# Side-chain swaps in a minibinder against a Chloroflexota heme-binding protein

The target is a heme-binding protein from a Chloroflexota bacterium, possibly one domain of a longer chain. Its site consists mostly of loops and neighbouring helices, and was approached with a 63-residue helical minibinder. All structures and binding effects here were computed, not measured.

Target sequence: MPELNLQTADTLTAAAFDYARQHNLAISVAVLDAGGNAVRISRMDGCNFLSPDIARGKAFGAVAWKLPSAELNKRFTSPGAASGMVGISGQRLVPVQGALPIWSEGRCVGSIGVSGARSDEDEDVARAAIRAAGFAESAE

Starting binder: MTEDEAEEPRLGFAQLLAKVIDFANQHPTDPRDVIAILEALRAGDAETFFRLRRAFKRKYMDQ

A model of the two together, with the target as the first chain:
């Protein structure tokens, strides 16, 4: 059973950075495994120093709910509701667009989160990375 | 008043957070202001979150 490992995270990160450079974006990438553990966190030169942690928080939501982090906006109507889940898990949830779950063979194997540009651009980077690395962004 | 200002009373907290992050990624801001908003979220402190978010809008977005 394939688990998301460091070599895969390196491939995803390289693809994300290639896409970002082609579109003149400076972003940070967080790749998490299926348990929500950080496998790789990387920041492009010139990217805001908060972006790696924000990318990780987006990616945490994506793998925890197995949904694009953009969809979490609808689920979290107050900070108190979101905080209860974050406090239990010990991870910082950032319910903001820019992260996608990573699917392989009908299983969610992890997530990739991006921050540093507009949230829609961040998600475009995440999607491009998933596709370039040969994964899917949904269970199908 | 901008279209964003007219719509902010209707936005959920996650959308308001997204606007902070998007703005800070595109414009110079003091990172301590963003950190404080994120820490209020982590604490579940809704009153502080919305107060700091309004302050962020006044300081950076209402120009």
């Amino acid at each position: 059973m394939p688990e998301l490992n460091l070599q895969t995270a390196d491939t995803l990160t390289a693809a994300a950075f290639d896409y970002a450079r082609q579109h003149n974006l400076a972003i940070s990438v967080a790749v998490l495994d299926a348990g929500g553990n950080a496998v790789r966190i990387s920041r492009m030169d010139g990217c805001n120093f908060l972006s790696p942690d924000i990318a990780r928080g987006k990616a945490f939501g994506a793998v925890a709910w197995k949904l694009p982090s953009a969809e979490l906006n609808k689920r979290f109507t107050s900070p108190g509701a979101a905080s209860g889940m974050v406090g239990i898990s010990g991870q910082r949830l950032v319910p903001v667009q820019g992260a996608l779950p990573i699917w392989s063979e009908g299983r969610c194997v992890g997530s990739i989160g991006v921050s540093g540009a507009r949230s829609d651009e961040d998600e475009d980077v995440a999607r491009a990375a998933i596709r370039a690395a040969g994964f899917a962004e949904s269970a199908e | 008043m901008t279209e964003d200002e007219a719509e902010e009373p209707r936005l959920g907290f996650a959308q308001l957070l997204a606007k902070v992050i998007d703005f800070a990624n595109q414009h110079p801001t003091d990172p301590r202001d963003v950190i404080a908003i994120l820490e209020a979220l982590r604490a579940g402190d809704a009153e502080t979150f919305f107060r700091l978010r309004r302050a962020f809008k006044r300081k950076y977005m209402d120009q």

## P31E and E39D

The predicted effect of P31E with E39D on affinity was detrimental. Binder P31, in helix 3, had rested against target F49 and L50, while binder E39 had no consistent partner. The variant could not be placed reliably. A charge beside those greasy residues may have been costly, but the swaps were not tested separately.

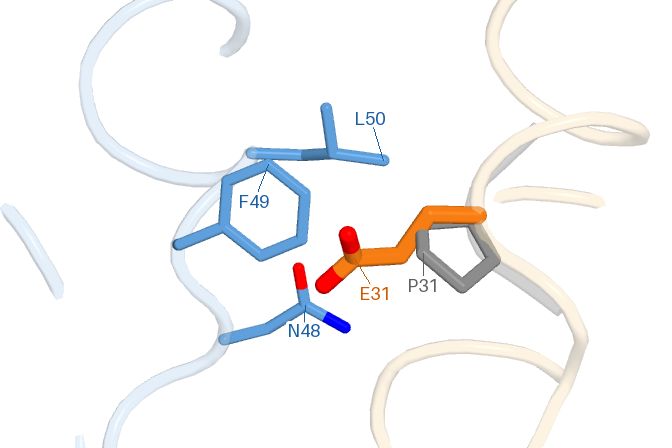
P31E overlaid on the earlier pose near target N48, F49 and L50, with the old side chain gray, the new one orange and target residues blue. The close-ups each come from a single predicted structure, whose polar contacts are dashed; the text goes by what most predictions agree on, which may be fewer bonds.

## N25S and R42L

With N25S and R42L, the complex was expected to be less stable. Binder N25, in helix 2, had lain against target G116 and A117, hydrogen-bonding to the latter's backbone. Binder R42, in helix 3, had sat near the equally positive target R92. No dependable pose emerged. Perhaps the shorter serine lost more than removing the charge could repay.

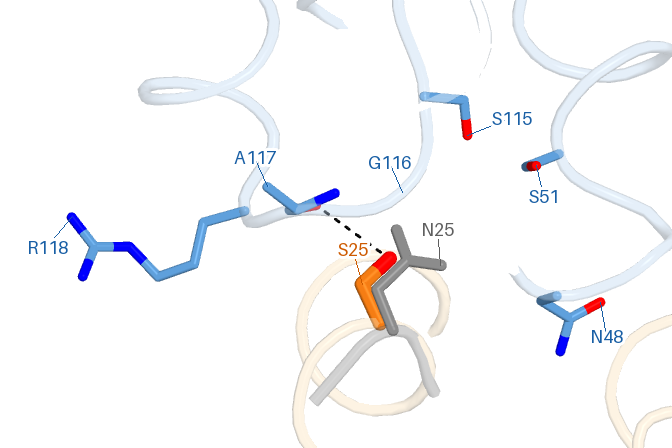
N25S beside target N48 and S115 through R118.

## I21K

Against the best design so far, still the starting one, I21K was predicted to bind more weakly. Binder I21, in helix 2, had made a hydrophobic contact with target I54. The lysine variant's pose was uncertain, but burying a charge there would plausibly be expensive.

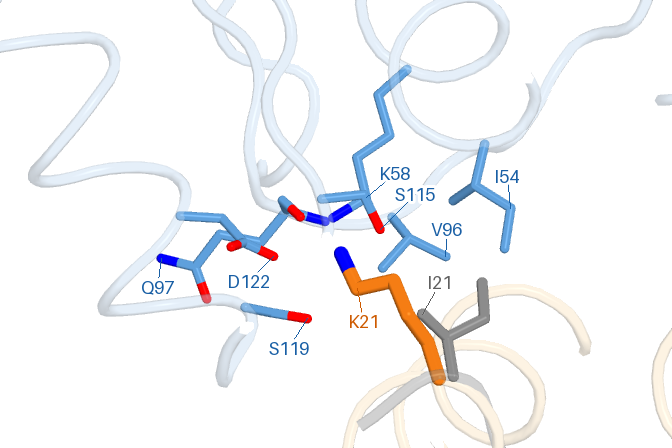
I21K overlaid on the earlier pose near target I54, V96 and S115.

## F50I

Our model estimated that F50I left binding about the same. Binder F50, in helix 4, had touched target P79. Isoleucine found no lasting partner, and binder F13 also lost target S78, so those contacts apparently contributed little. The swap was not kept.

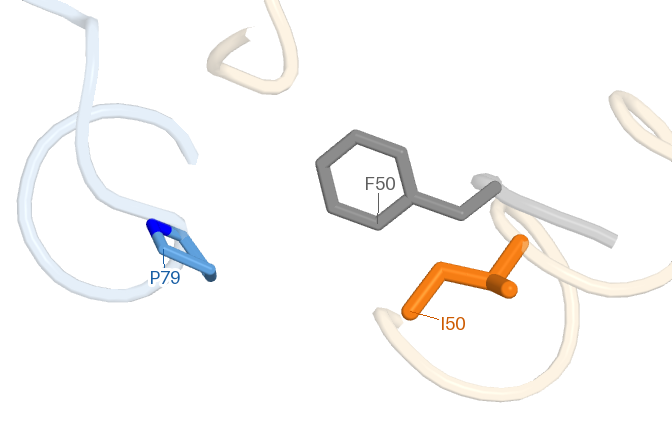
F50I next to target P79.

## A14M and G44Q

The computed effect of A14M with G44Q was unfavorable. Binder A14, in helix 2, had nestled against target N73 and P95, and the binder's loop residue G44 had grazed target P79, G80 and S83. Both swaps added bulk, so crowding was possible at either position, though no trustworthy pose was available to show it.

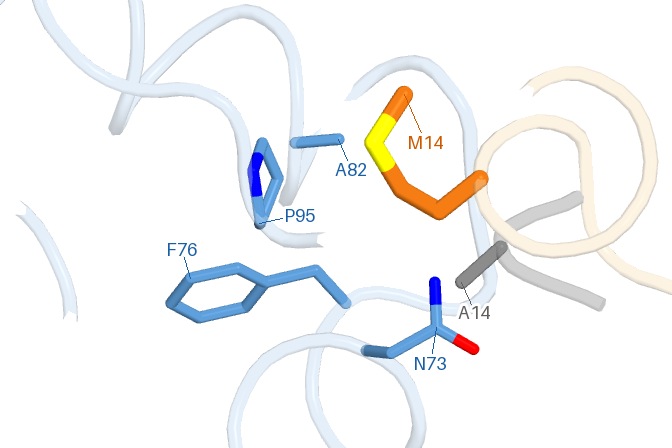
A14M among target N73, F76, A82 and P95.

## R42W

Given R42W alone, the complex was predicted to be more stable. Where arginine had faced the like charge of target R92, tryptophan lay against target V86 and R92 and hydrogen-bonded to the L93 backbone. Binder A14 lost its contact with target P95.

The indole probably helped by combining a broad, uncharged surface with an NH donor. Leucine, tried earlier alongside N25S, had also removed the charge but offered neither ring nor donor. R42W became the best design so far.

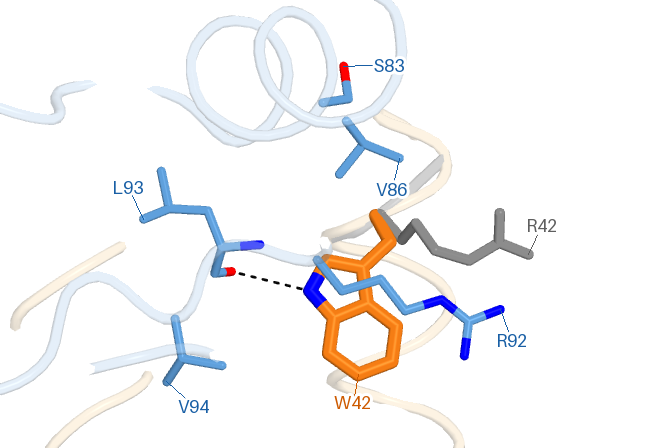
R42W beside target V86, R92 and L93.

## F13Y and G44A

Compared with the R42W design, adding F13Y and G44A was predicted to weaken binding greatly. Binder F13, in helix 2, had spread across target F76 through P79, plus A82 and P95, while binder G44 had only skimmed the target. The variant had no credible pose. Glycine can adopt loop conformations that alanine disfavors, but this pair could not show which swap was responsible.

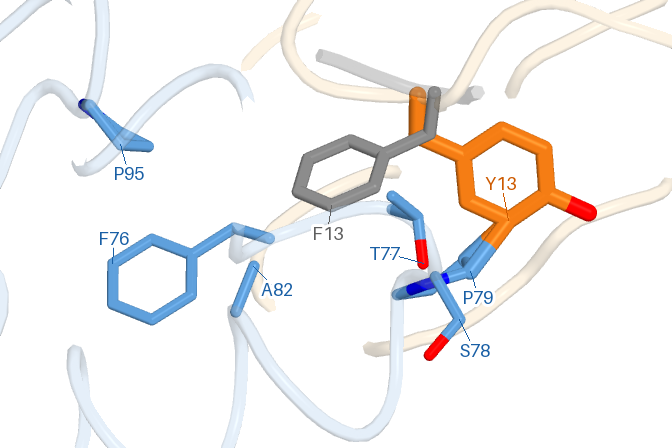
F13Y near target F76 through P79, A82 and P95.

## D22F

Our model estimated that D22F sharply diminished binding. Binder D22, in helix 2, had hydrogen-bonded to both the backbone and side chain of target S119. Phenylalanine can do neither, and the variant could not be positioned with confidence, suggesting that a polar anchor had been lost.

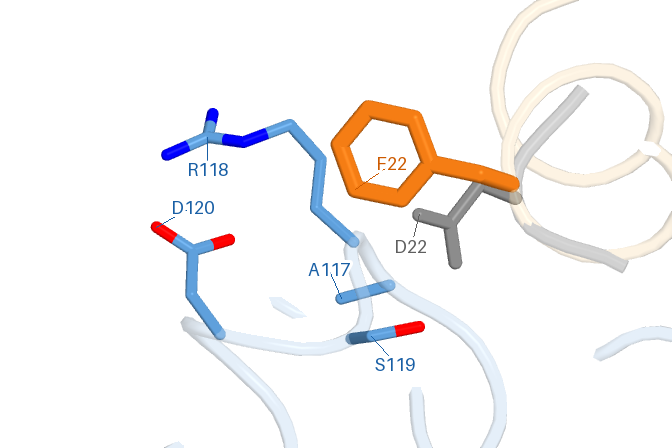
D22F overlaid on the earlier pose near target R118, S119 and D120.

## P31L

The predicted effect of P31L on affinity was strongly beneficial. Proline had contacted target F49 and L50, whereas leucine leaned on target N48 and F49. Elsewhere, binder N25 gained a hydrogen bond to target S115.

Unlike the glutamate tried earlier, leucine offered a hydrophobic side chain to a largely hydrophobic patch, and it may have let the neighbouring helix settle more closely. It joined R42W in the best design so far.

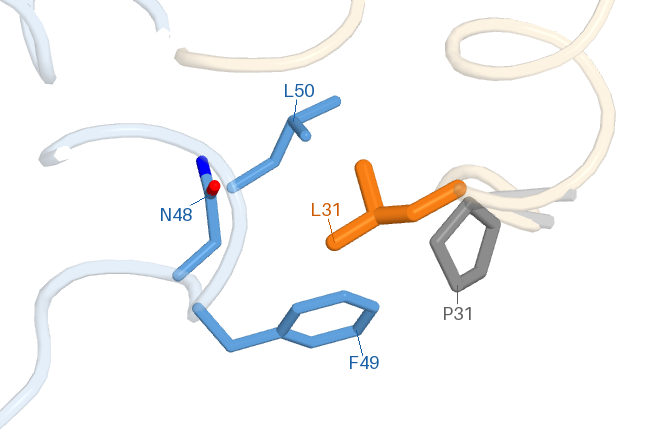
P31L against target N48, F49 and L50.

## Q15W

With Q15W, the complex was expected to be far less stable. Binder Q15, in helix 2, had only brushed target N73, and the variant yielded no reliable pose. So slight a contact did not explain so large a loss, though the bulky ring may have obstructed the fit.

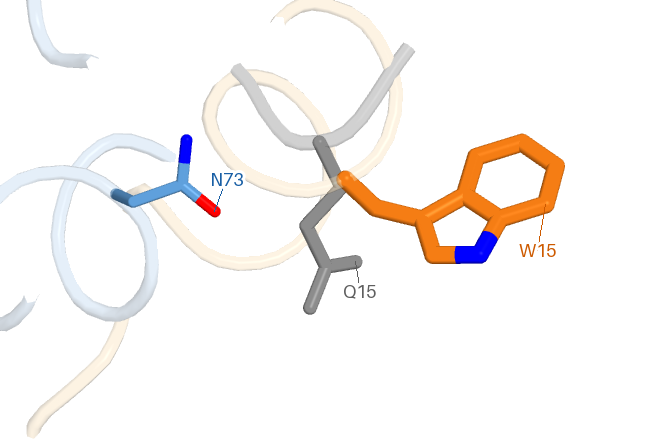
Q15W overlaid on the earlier pose near target N73.

## F13Y and L41F

Against the best design so far, the variant with F13Y and L41F was predicted to bind more tightly. Binder Y13 kept target T77, S78 and P79, gave up F76 and P95, and formed a backbone-to-backbone hydrogen bond with T77. In helix 3, binder L41 had touched target P79 and A82, while F41 reached A82 and P95. Binder A14 gained contact with target F76, including a bond between their backbones.

The new ring seemed to take over P95 as helix 2 paired with the target loop. Neither swap could be credited alone, and F13Y had fared very differently with G44A on an earlier background. Both were carried forward.

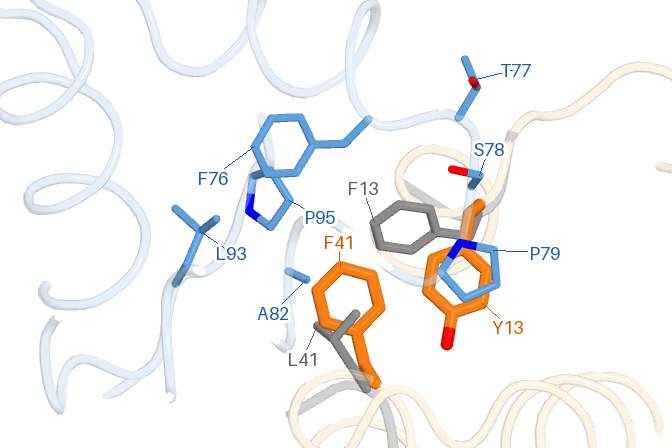
F13Y and L41F around target F76 through P79, A82 and P95.

## Y13V and L17E

Our model estimated that Y13V with L17E severely reduced binding. Binder Y13 had covered target T77 through P79, and binder L17, a turn along helix 2, had met target V96. No convincing pose remained. Shrinking the ring or putting a charge against valine could each have been responsible.

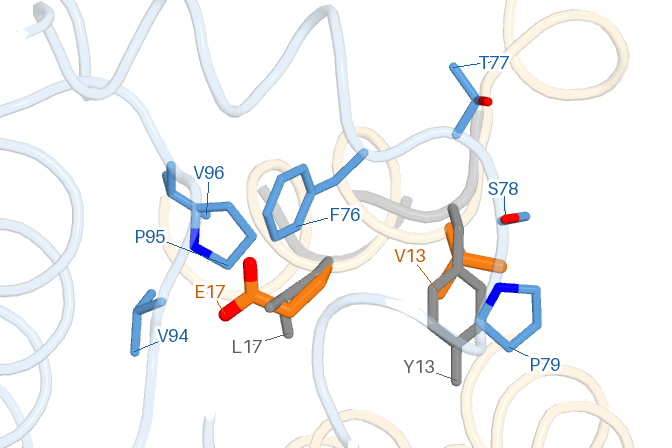
Y13V and L17E overlaid on the earlier pose near target F76 through P79 and V94 through V96.

## Q15E and W42Y

The computed effect of Q15E with W42Y was strongly detrimental. Binder E15 grazed target N73 just as glutamine had. Binder Y42 retained target R92 and the hydrogen bond to the L93 backbone, and now pressed against L93, but lost V86. Binder D22 gained contact with target R118, and binder E39 formed a salt bridge with target R92.

These contacts did not readily explain the drop. Losing V86 may have mattered, as may the new charge at binder position 15.

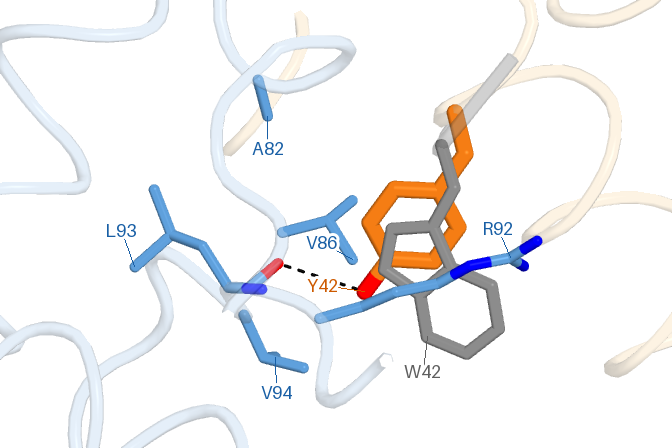
W42Y beside target V86, R92 and L93.

## A14F

With A14F, the complex was predicted to be less stable. Phenylalanine kept alanine's contacts with target N73, F76 and P95, including the backbone hydrogen bond to N73. It also reached target A82, while binder L38 gained target I54. However, the backbone pairing with target F76 disappeared. The larger side chain probably held the loop away, consistent with the earlier result for the pair containing A14M.

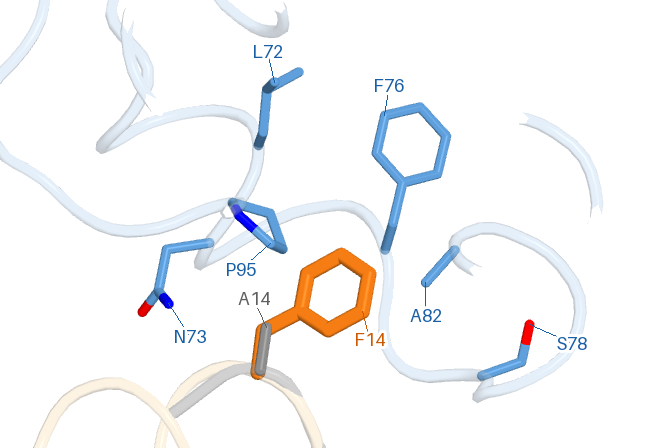
A14F among target N73, F76, A82 and P95.

## I21Y

Versus the best design so far, I21Y was predicted to bind much more weakly. Tyrosine still met target I54 and added a hydrogen bond to target S115, while binder Q15 and L38 drew closer to target N73 and I54, respectively. But binder N25 lost its own bond to S115 and its packing against target A117. The ring apparently displaced a useful neighbour. Together with I21K, this suggested a spot suited to a compact hydrophobe.

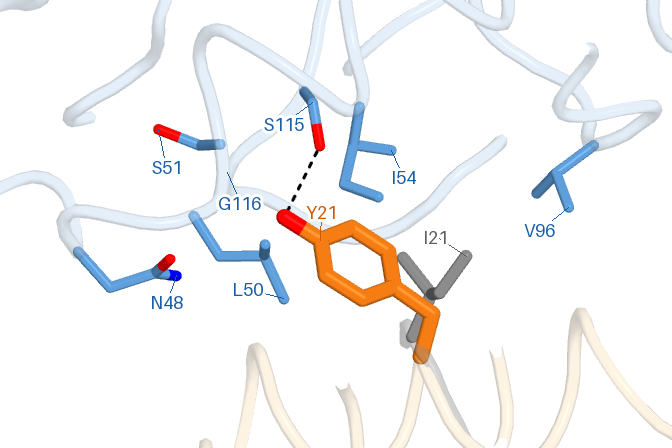
I21Y near target L50, I54 and S115.

## L38S

Our model estimated that L38S greatly diminished binding. Binder L38, in helix 3, had made only glancing contact with target I54, and the serine variant had no dependable pose. That contact hardly accounted for the loss, so leucine may also have supported the binder's own fold.

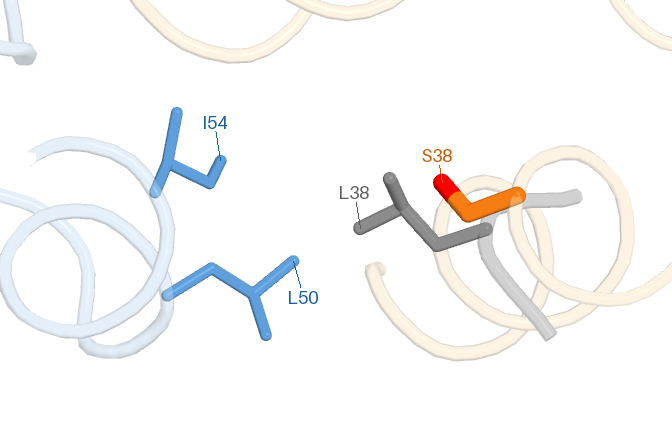
L38S near target L50 and I54.

## The best design and what this target wants

The overall best carried F13Y, P31L, L41F and R42W. It had a confidently modelled interface and was predicted to bind far better than the start.

Final binder: MTEDEAEEPRLGYAQLLAKVIDFANQHPTDLRDVIAILEAFWAGDAETFFRLRRAFKRKYMDQ

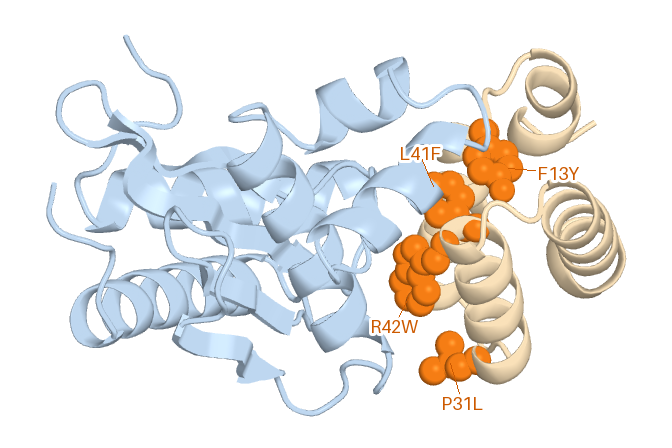
The final complex, with the target pale blue, the binder pale orange and side chains changed from the start as orange spheres.

Along binder helix 2, the predictions favored an aromatic at 13 against target T77 through P79, tyrosine when paired with F41, and a small alanine at 14 that let the backbones meet. Binder L17 and A18 covered target V96, and compact I21 suited target I54. Polar groups fitted farther along, with binder D22 bonding to target S119 and binder N25 to target N48, S115 and A117.

Along binder helix 3, they favored hydrophobes: L31, V34 and I35 around target F49 and L50, leucine at 38, F41 against target A82 and P95, and tryptophan at 42 spanning target V86 and R92 while bonding to the L93 backbone. Binder position 50 seemed to matter little.

The predictions argued against large rings at binder positions 14, 15, 21 and 22, lysine at 21 and serine at 38. Paired swaps also cast doubt on acids at 15, 17 and 31, on shortening N25 and on replacing G44. Extra contacts were no guarantee of better predicted binding, especially when they came at the expense of existing hydrogen bonds.